The target is an aspartyl protease from a Planctomycetota bacterium.

Target sequence: MRIIRRLPFYPHGTTVESPTGPVSVVPYQIIVWVGIRVRGTFSRFPAILDTGNSHNLSIGEKQLTDWTGAKDLRTVGEVVMNGRLLQAKRVELGLFRNVPSTRDPVGNPYDLSIPQGIIVFPDEAPRLPLLGIRALVRCGLKTVIDGKRMQVSISRGFWK

Starting minibinder sequence: SPRYSLRVRFEGGGVITIQPDSFEAAIRVAAMTKRAEPDAELRFFDRDGREFDAGAELEAALQ

Predicted structure:
């Protein structure tokens, strides 16, 4: 099953539209779209695919509130990252597909939720949320970065 | 300032704006994008933010 099929990324500076305006992205960063379900509806916002992030999603508290409307999320744990104590919050997390519109024109996201939750920064945050490797691994997803075509693919293998 | 902007709207609704450093790079990036995402909407803008039509050049690059 393909979730992200040959999504391009660029050797040029870009901006990506976010719920609160355009955000600059440096060359070669890979933009994906994710969302969090709040009151029955998935938000949709950009994130950077970051294999150097060992968690599922790292997001600023203000970004989370402003982009999704989420408040008072349940804490499911604490982590130390770069000398900082951060809270992990329970959410329904989704990865939006780039498949043809005839099957899912609004983009019914692929479920990336894990019991460990998402990591929330209470102050300074990355310019964009960082989608990390833990959700990809625990959901059994294959990620391919094709350097010749400048494309990324994310899929679930036949046997998993 | 950038001489060109290429605005891409993906079928799922995501929007990015790429800032190539030449007209030729803009066409190359547009062709690459169209091959990967055939249903994406592509719009070209000059340094003054005025939209212009590069459909013929893009079609030629896709050949």

All structures and outcomes described here come from computation, and none has been measured in an experiment.

The first step applies G12->Q + T33->W to the starting binder, the initial reference. The backbone of loop residue G12 hydrogen-bonds to target R44, and T33, in the first helix, to target Y10. The variant ranks far lower and cannot be placed reliably on the target. Tryptophan may be too bulky for the threonine's site, though the loss of a flexible glycine could also matter.

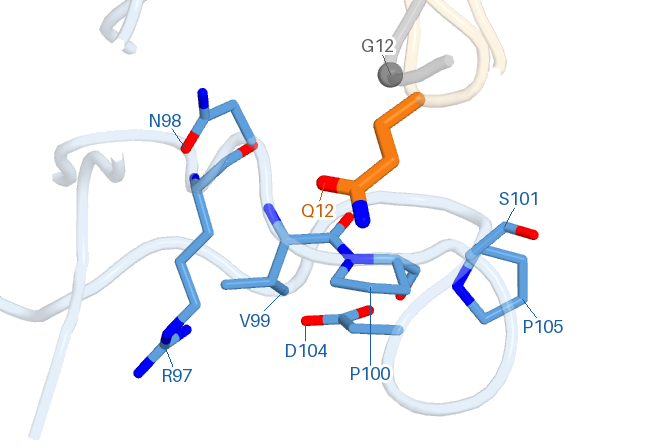
G12->Q (old side chain gray, new orange) is overlaid on the reference pose near target residues R97 to S101 (blue). In every panel, a dashed line is a polar contact in that particular model; only those that persist from model to model count as bonds in the text.

In I18->Y + M32->Q, the second-strand isoleucine lies against target Y10, H12 and T14, and the helical methionine against target Y10 and M150. The modelled interface deteriorates severely, leaving no dependable binding geometry. Both mutations add polarity around the same target tyrosine, which may prefer hydrophobic neighbours.

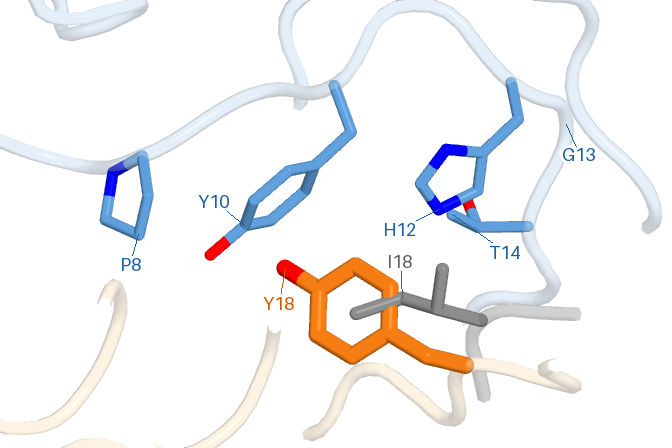
I18->Y is shown with target Y10, H12 and T14.

A25->F + A36->F enlarges two helical alanines, the first grazing target H12 and the second resting on target P8. Predicted affinity decreases sharply. No convincing complex emerges, perhaps because at least one ring finds no room between helix and target.

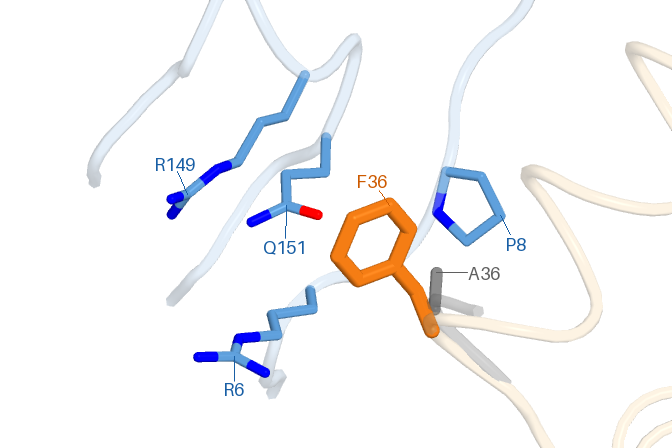
A36->F appears among target R6, P8, R149 and Q151.

Next comes G14->N + Q19->M. G14, in the second strand, only brushes target W33 and R44, while Q19 pairs its backbone with target G13. The ranking is essentially unchanged. The methionine keeps the backbone pairing, and the asparagine meets W33 and hydrogen-bonds to R44. Binder G12 loses its own bond to that arginine, so gain and loss may cancel.

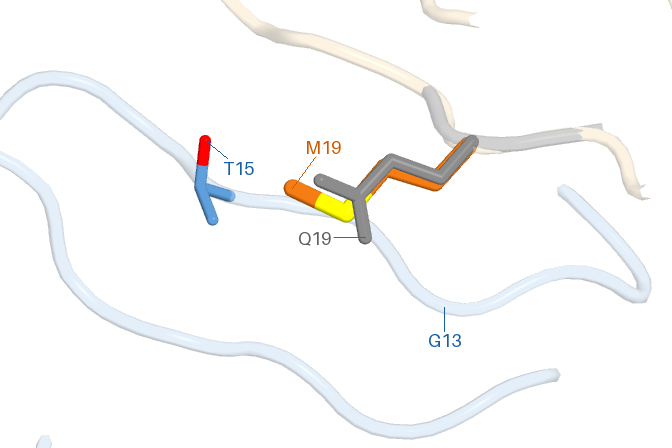
Q19->M is drawn beside target G13 and T15.

V29->Q + M32->A replaces two helical residues that flank target Y10, the methionine also reaching target M150. This design ranks far lower. The glutamine hydrogen-bonds to the backbone of target F9, and the alanine only skims target P8. The new bond probably cannot repay the lost packing around the tyrosine.

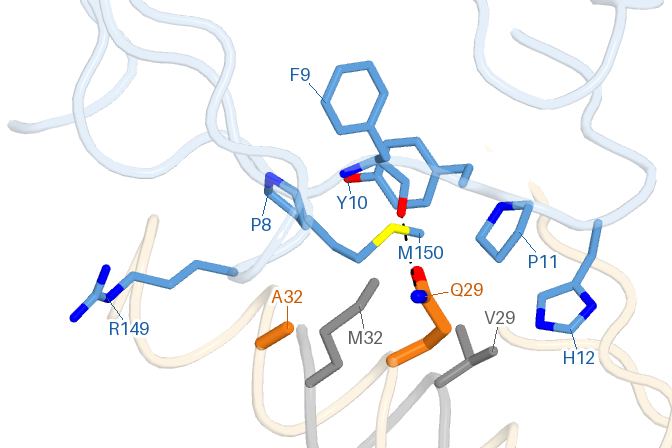
V29->Q + M32->A is shown along target P8 to H12.

E11->D + E37->Q alters two loops. E11 has no lasting contact, whereas E37 touches and hydrogen-bonds to target N98. The modelled interface improves, and this design becomes the reference. Q37 keeps a bond to N98 and adds bonds to the backbone of target R5 and R6, while D11 merely grazes target V106. Binder M32 now also meets target P8. The glutamine is the likelier contributor, since its amide can donate hydrogen bonds where a carboxylate only accepts them.

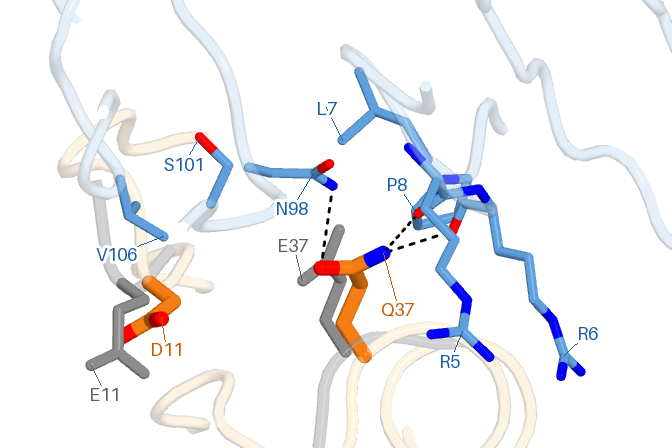
E11->D + E37->Q is shown with target R5, R6, N98 and V106.

P20->Q + Q37->K changes a loop proline at the edge of target H12 and the glutamine just introduced. Predicted affinity decreases. Q20 makes fuller contact with H12, but K37 bonds only to the backbone of target N98. Losing the links to target R5 and R6 is a plausible cause.

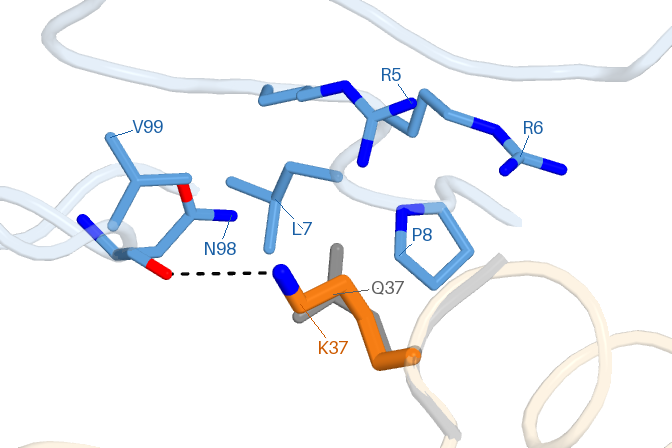
Q37->K is seen near target R5, R6 and N98.

With M32->E + T33->R, charges replace the methionine lying on target P8 and Y10 and the threonine bonded to that tyrosine. The variant falls far below the reference in rank. Its position on the target is uncertain, possibly because burying charges against these rings costs too much lost hydration.

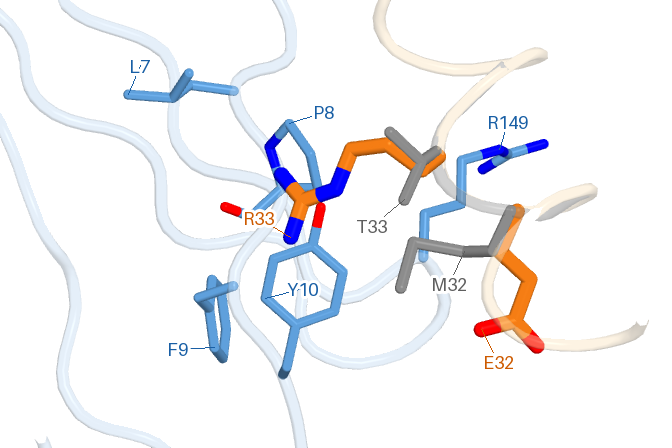
M32->E + T33->R is overlaid on the reference pose beside target P8 and Y10.

F10->Y + D11->E modifies the first-strand phenylalanine, which contacts target L7, P8 and W33, and the aspartate near target V106. Predicted affinity holds steady. The binder's new tyrosine keeps the ring contacts and hydrogen-bonds to the target's Y10, while E11 makes no stable contact and binder M32 leaves target P8. The site seems to accept either ring, and the harmless reversal at 11 fits Q37 having supplied the earlier gain.

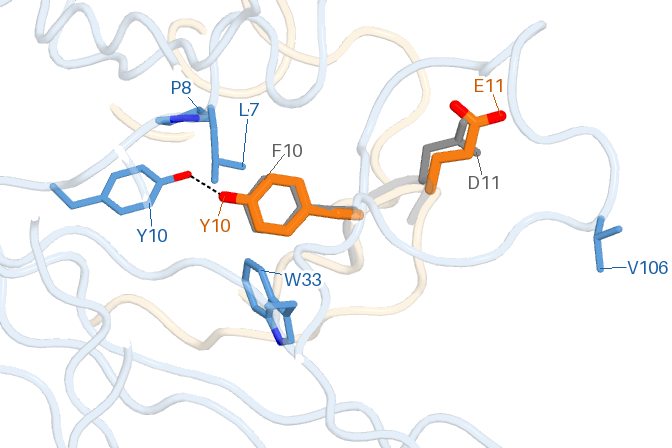
F10->Y + D11->E is drawn with target L7, P8, Y10, W33 and V106.

In I16->F + Q37->N, the strand isoleucine sits against target Y10, V16 and W33, and the glutamine bonds to target R5, R6 and N98. The modelled interface deteriorates markedly. The phenylalanine additionally reaches target I31, but the shorter asparagine misses R5, and binder A36 loses target P8 and Q151. A larger ring or a shorter amide may shift the end of the helix.

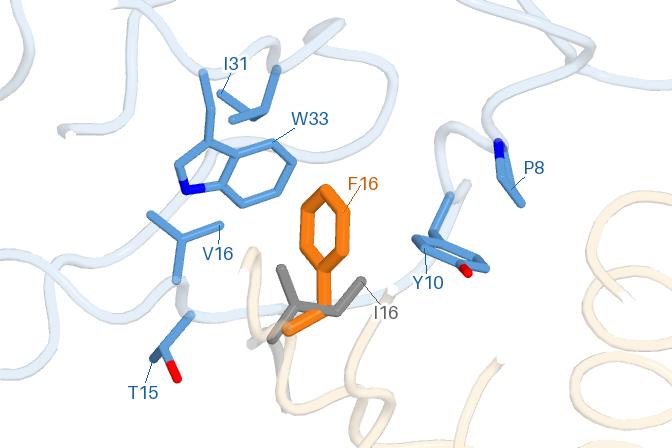
I16->F is shown among target Y10, V16, I31 and W33.

V29->N + M32->S places small polar groups where valine contacts target Y10 and methionine contacts target P8 and Y10. The design ranks lower. N29 stays against Y10 and hydrogen-bonds to target H12, but S32 only brushes target R149, and binder A36 parts from P8. The missing methionine packing probably outweighs the added bond.

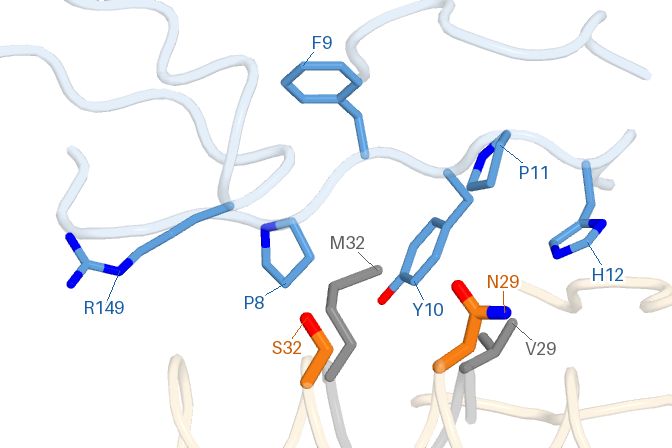
V29->N + M32->S appears with target P8, Y10, H12 and R149.

V29->W + A36->M enlarges the valine beside target Y10 and the alanine against target P8 and Q151. A decrease in predicted affinity follows. The tryptophan spreads over target Y10, P11 and H12, hydrogen-bonding to the histidine, and the methionine extends to target R6 and R149. However, binder I18 loses H12 and binder M32 loses P8, suggesting that the added bulk displaces existing contacts.

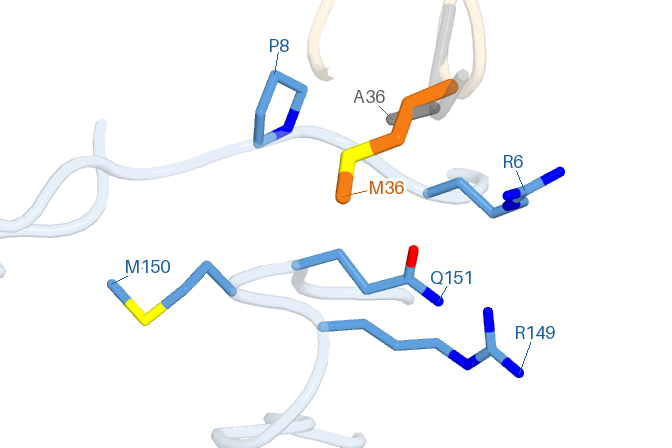
A36->M is drawn among target R6, P8, R149 and Q151.

D11->N + M32->F exchanges the aspartate grazing target V106 and the methionine on target P8 and Y10. The modelled interface is about as good as before. N11 bonds to the backbone of target V99, and F32 retains the methionine's partners and adds target M150, while binder I18 loses target H12. A large hydrophobic substitute apparently preserves the packing at 32.

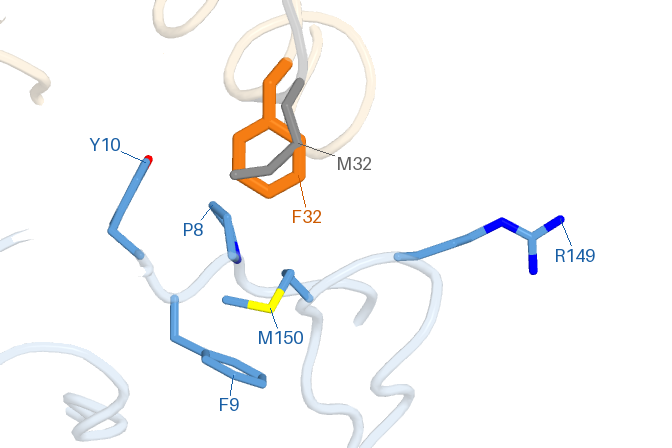
M32->F is shown beside target P8, Y10 and M150.

G14->T + A36->S involves the glycine near target W33 and R44 and the alanine against target P8 and Q151. Predicted affinity decreases steeply. Like the earlier asparagine, T14 contacts W33 and takes over the bond to R44 from binder G12. S36 touches its neighbours only lightly, and binder M32 loses P8. The serine may spoil a close nonpolar fit, although threonine's branching could contribute.

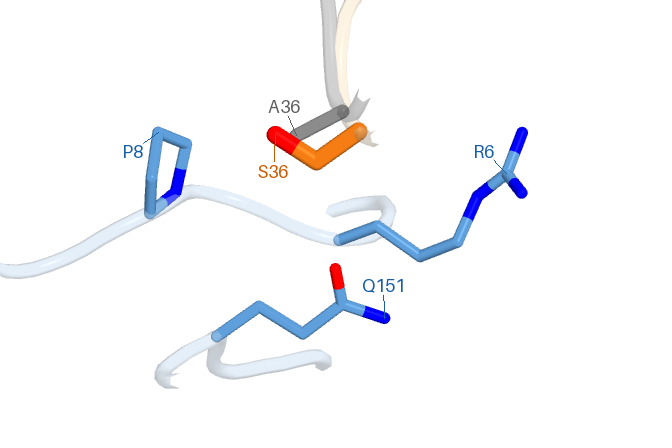
A36->S is seen with target R6, P8 and Q151.

R7->M + M32->F pairs a first-strand position lacking stable target contacts with the methionine on target P8 and Y10. The combination ranks lower. M7 remains unengaged, and F32 again contacts target P8, Y10 and M150. These contacts do not explain the decline.

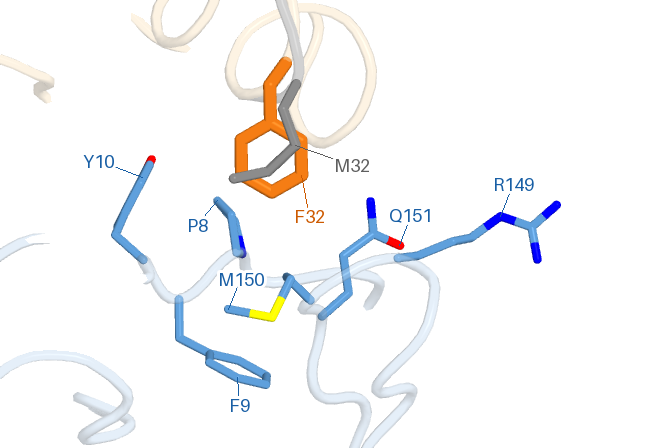
M32->F is drawn with target P8, Y10, R149 and M150.

R7->Y + I16->L changes the same unengaged arginine and the isoleucine against target Y10, V16 and W33. There is no appreciable change in rank. The tyrosine finds no steady partner, and leucine keeps the isoleucine's contacts, presumably because it matches its size and hydrophobicity.

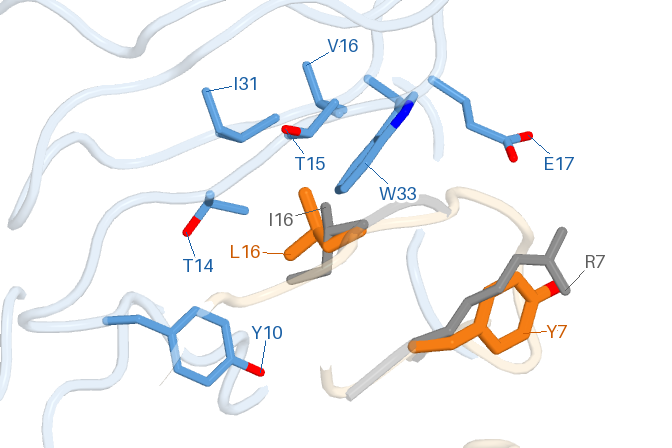
R7->Y + I16->L is shown with target Y10, V16 and W33.

In I18->K + A36->I, the isoleucine contacts target Y10, H12 and T14, and the alanine target P8 and Q151. The modelled interface deteriorates drastically, and no trustworthy arrangement is found. Either a charge beside the aromatic rings or a branched side chain in the alanine's space could be responsible.

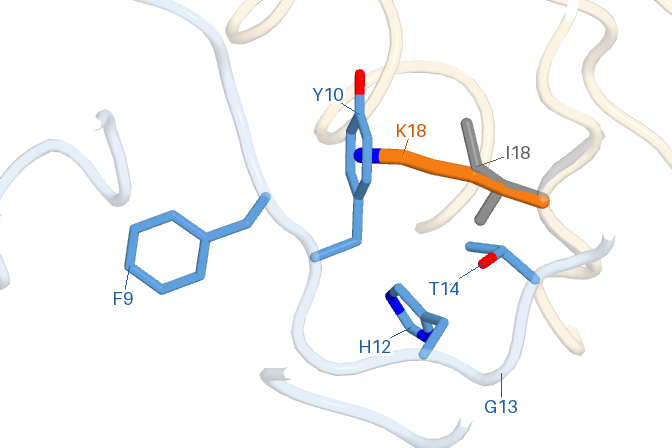
I18->K is overlaid on the reference pose near target Y10, H12 and T14.

F10->V + R35->K shrinks the ring lying on target L7, P8 and W33 and replaces a helical arginine that skims target R6. The variant ranks lower. Valine no longer reaches P8, and lysine has no lasting partner. Binder M32 also loses P8, and binder I16 trades target Y10 and V16 for T14 and I31. Despite a new backbone bond from binder A36 to R6, the smaller side chain seems to leave the hydrophobic cluster underfilled.

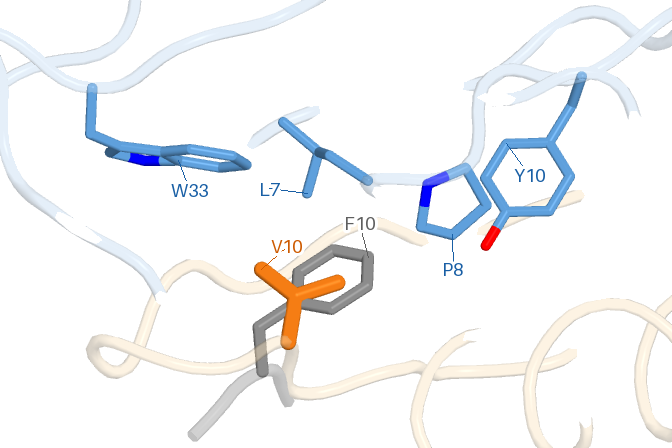
F10->V appears with target L7, P8, Y10 and W33.

G14->D + V29->T revisits the glycine near target W33 and R44 and the valine against target Y10. Predicted affinity increases, making this design the reference. D14 lies against W33 and forms a salt bridge with R44, which loses its bond to binder G12. T29 keeps the Y10 contact and hydrogen-bonds to target H12, while binder I16 replaces I18 against target T14. Charge pairing may offer what the neutral residues at 14 did not, and threonine adds a hydroxyl while keeping valine's shape. Neither mutation is tested alone, so their shares are unknown.

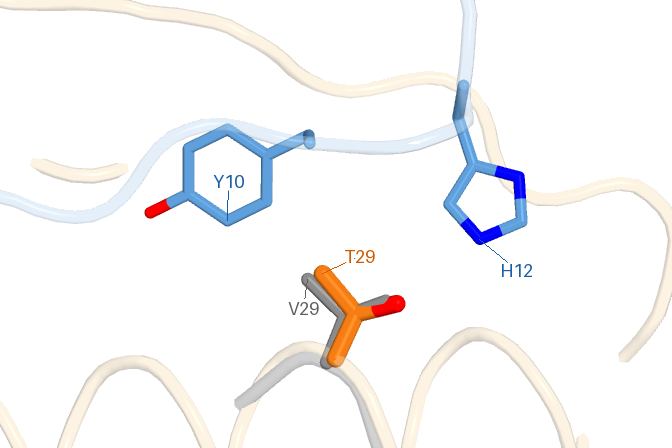
V29->T is shown with target Y10 and H12.

The best design carries E11->D + G14->D + V29->T + E37->Q. It ranks far higher than the start, and its interface is predicted with confidence.

Final sequence: SPRYSLRVRFDGGDVITIQPDSFEAAIRTAAMTKRAQPDAELRFFDRDGREFDAGAELEAALQ

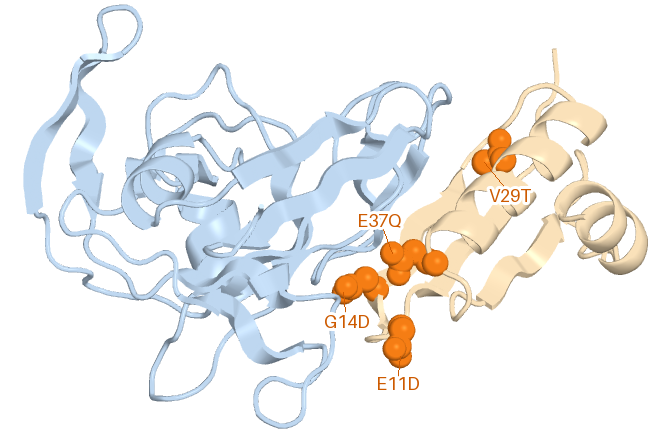
The complete complex shows the target in pale blue, the binder in pale orange and the mutated side chains as orange spheres.

For this target, the predictions favor a binder strand that pairs V15, T17 and Q19 with the backbone of target E17, T15 and G13, supported by hydrophobic packing around target P8, Y10 and W33. On the binder, that means an aromatic ring at 10, isoleucine or leucine at 16, isoleucine at 18, a large nonpolar residue such as methionine at 32, and alanine at 36. The favored polar groups are aspartate at 14 for target R44, threonines at 29 and 33 for target H12 and Y10, and glutamine at 37 for the backbone of target R5 and R6.

The predictions disfavor added bulk at 29, 33 and 36, small or polar residues at 32, a charge at 18, a small side chain at 10, and lysine or asparagine at 37. Because the mutations come in pairs, these preferences remain inferences. Extra contacts appear to help only when the existing fit around target P8 and Y10 survives.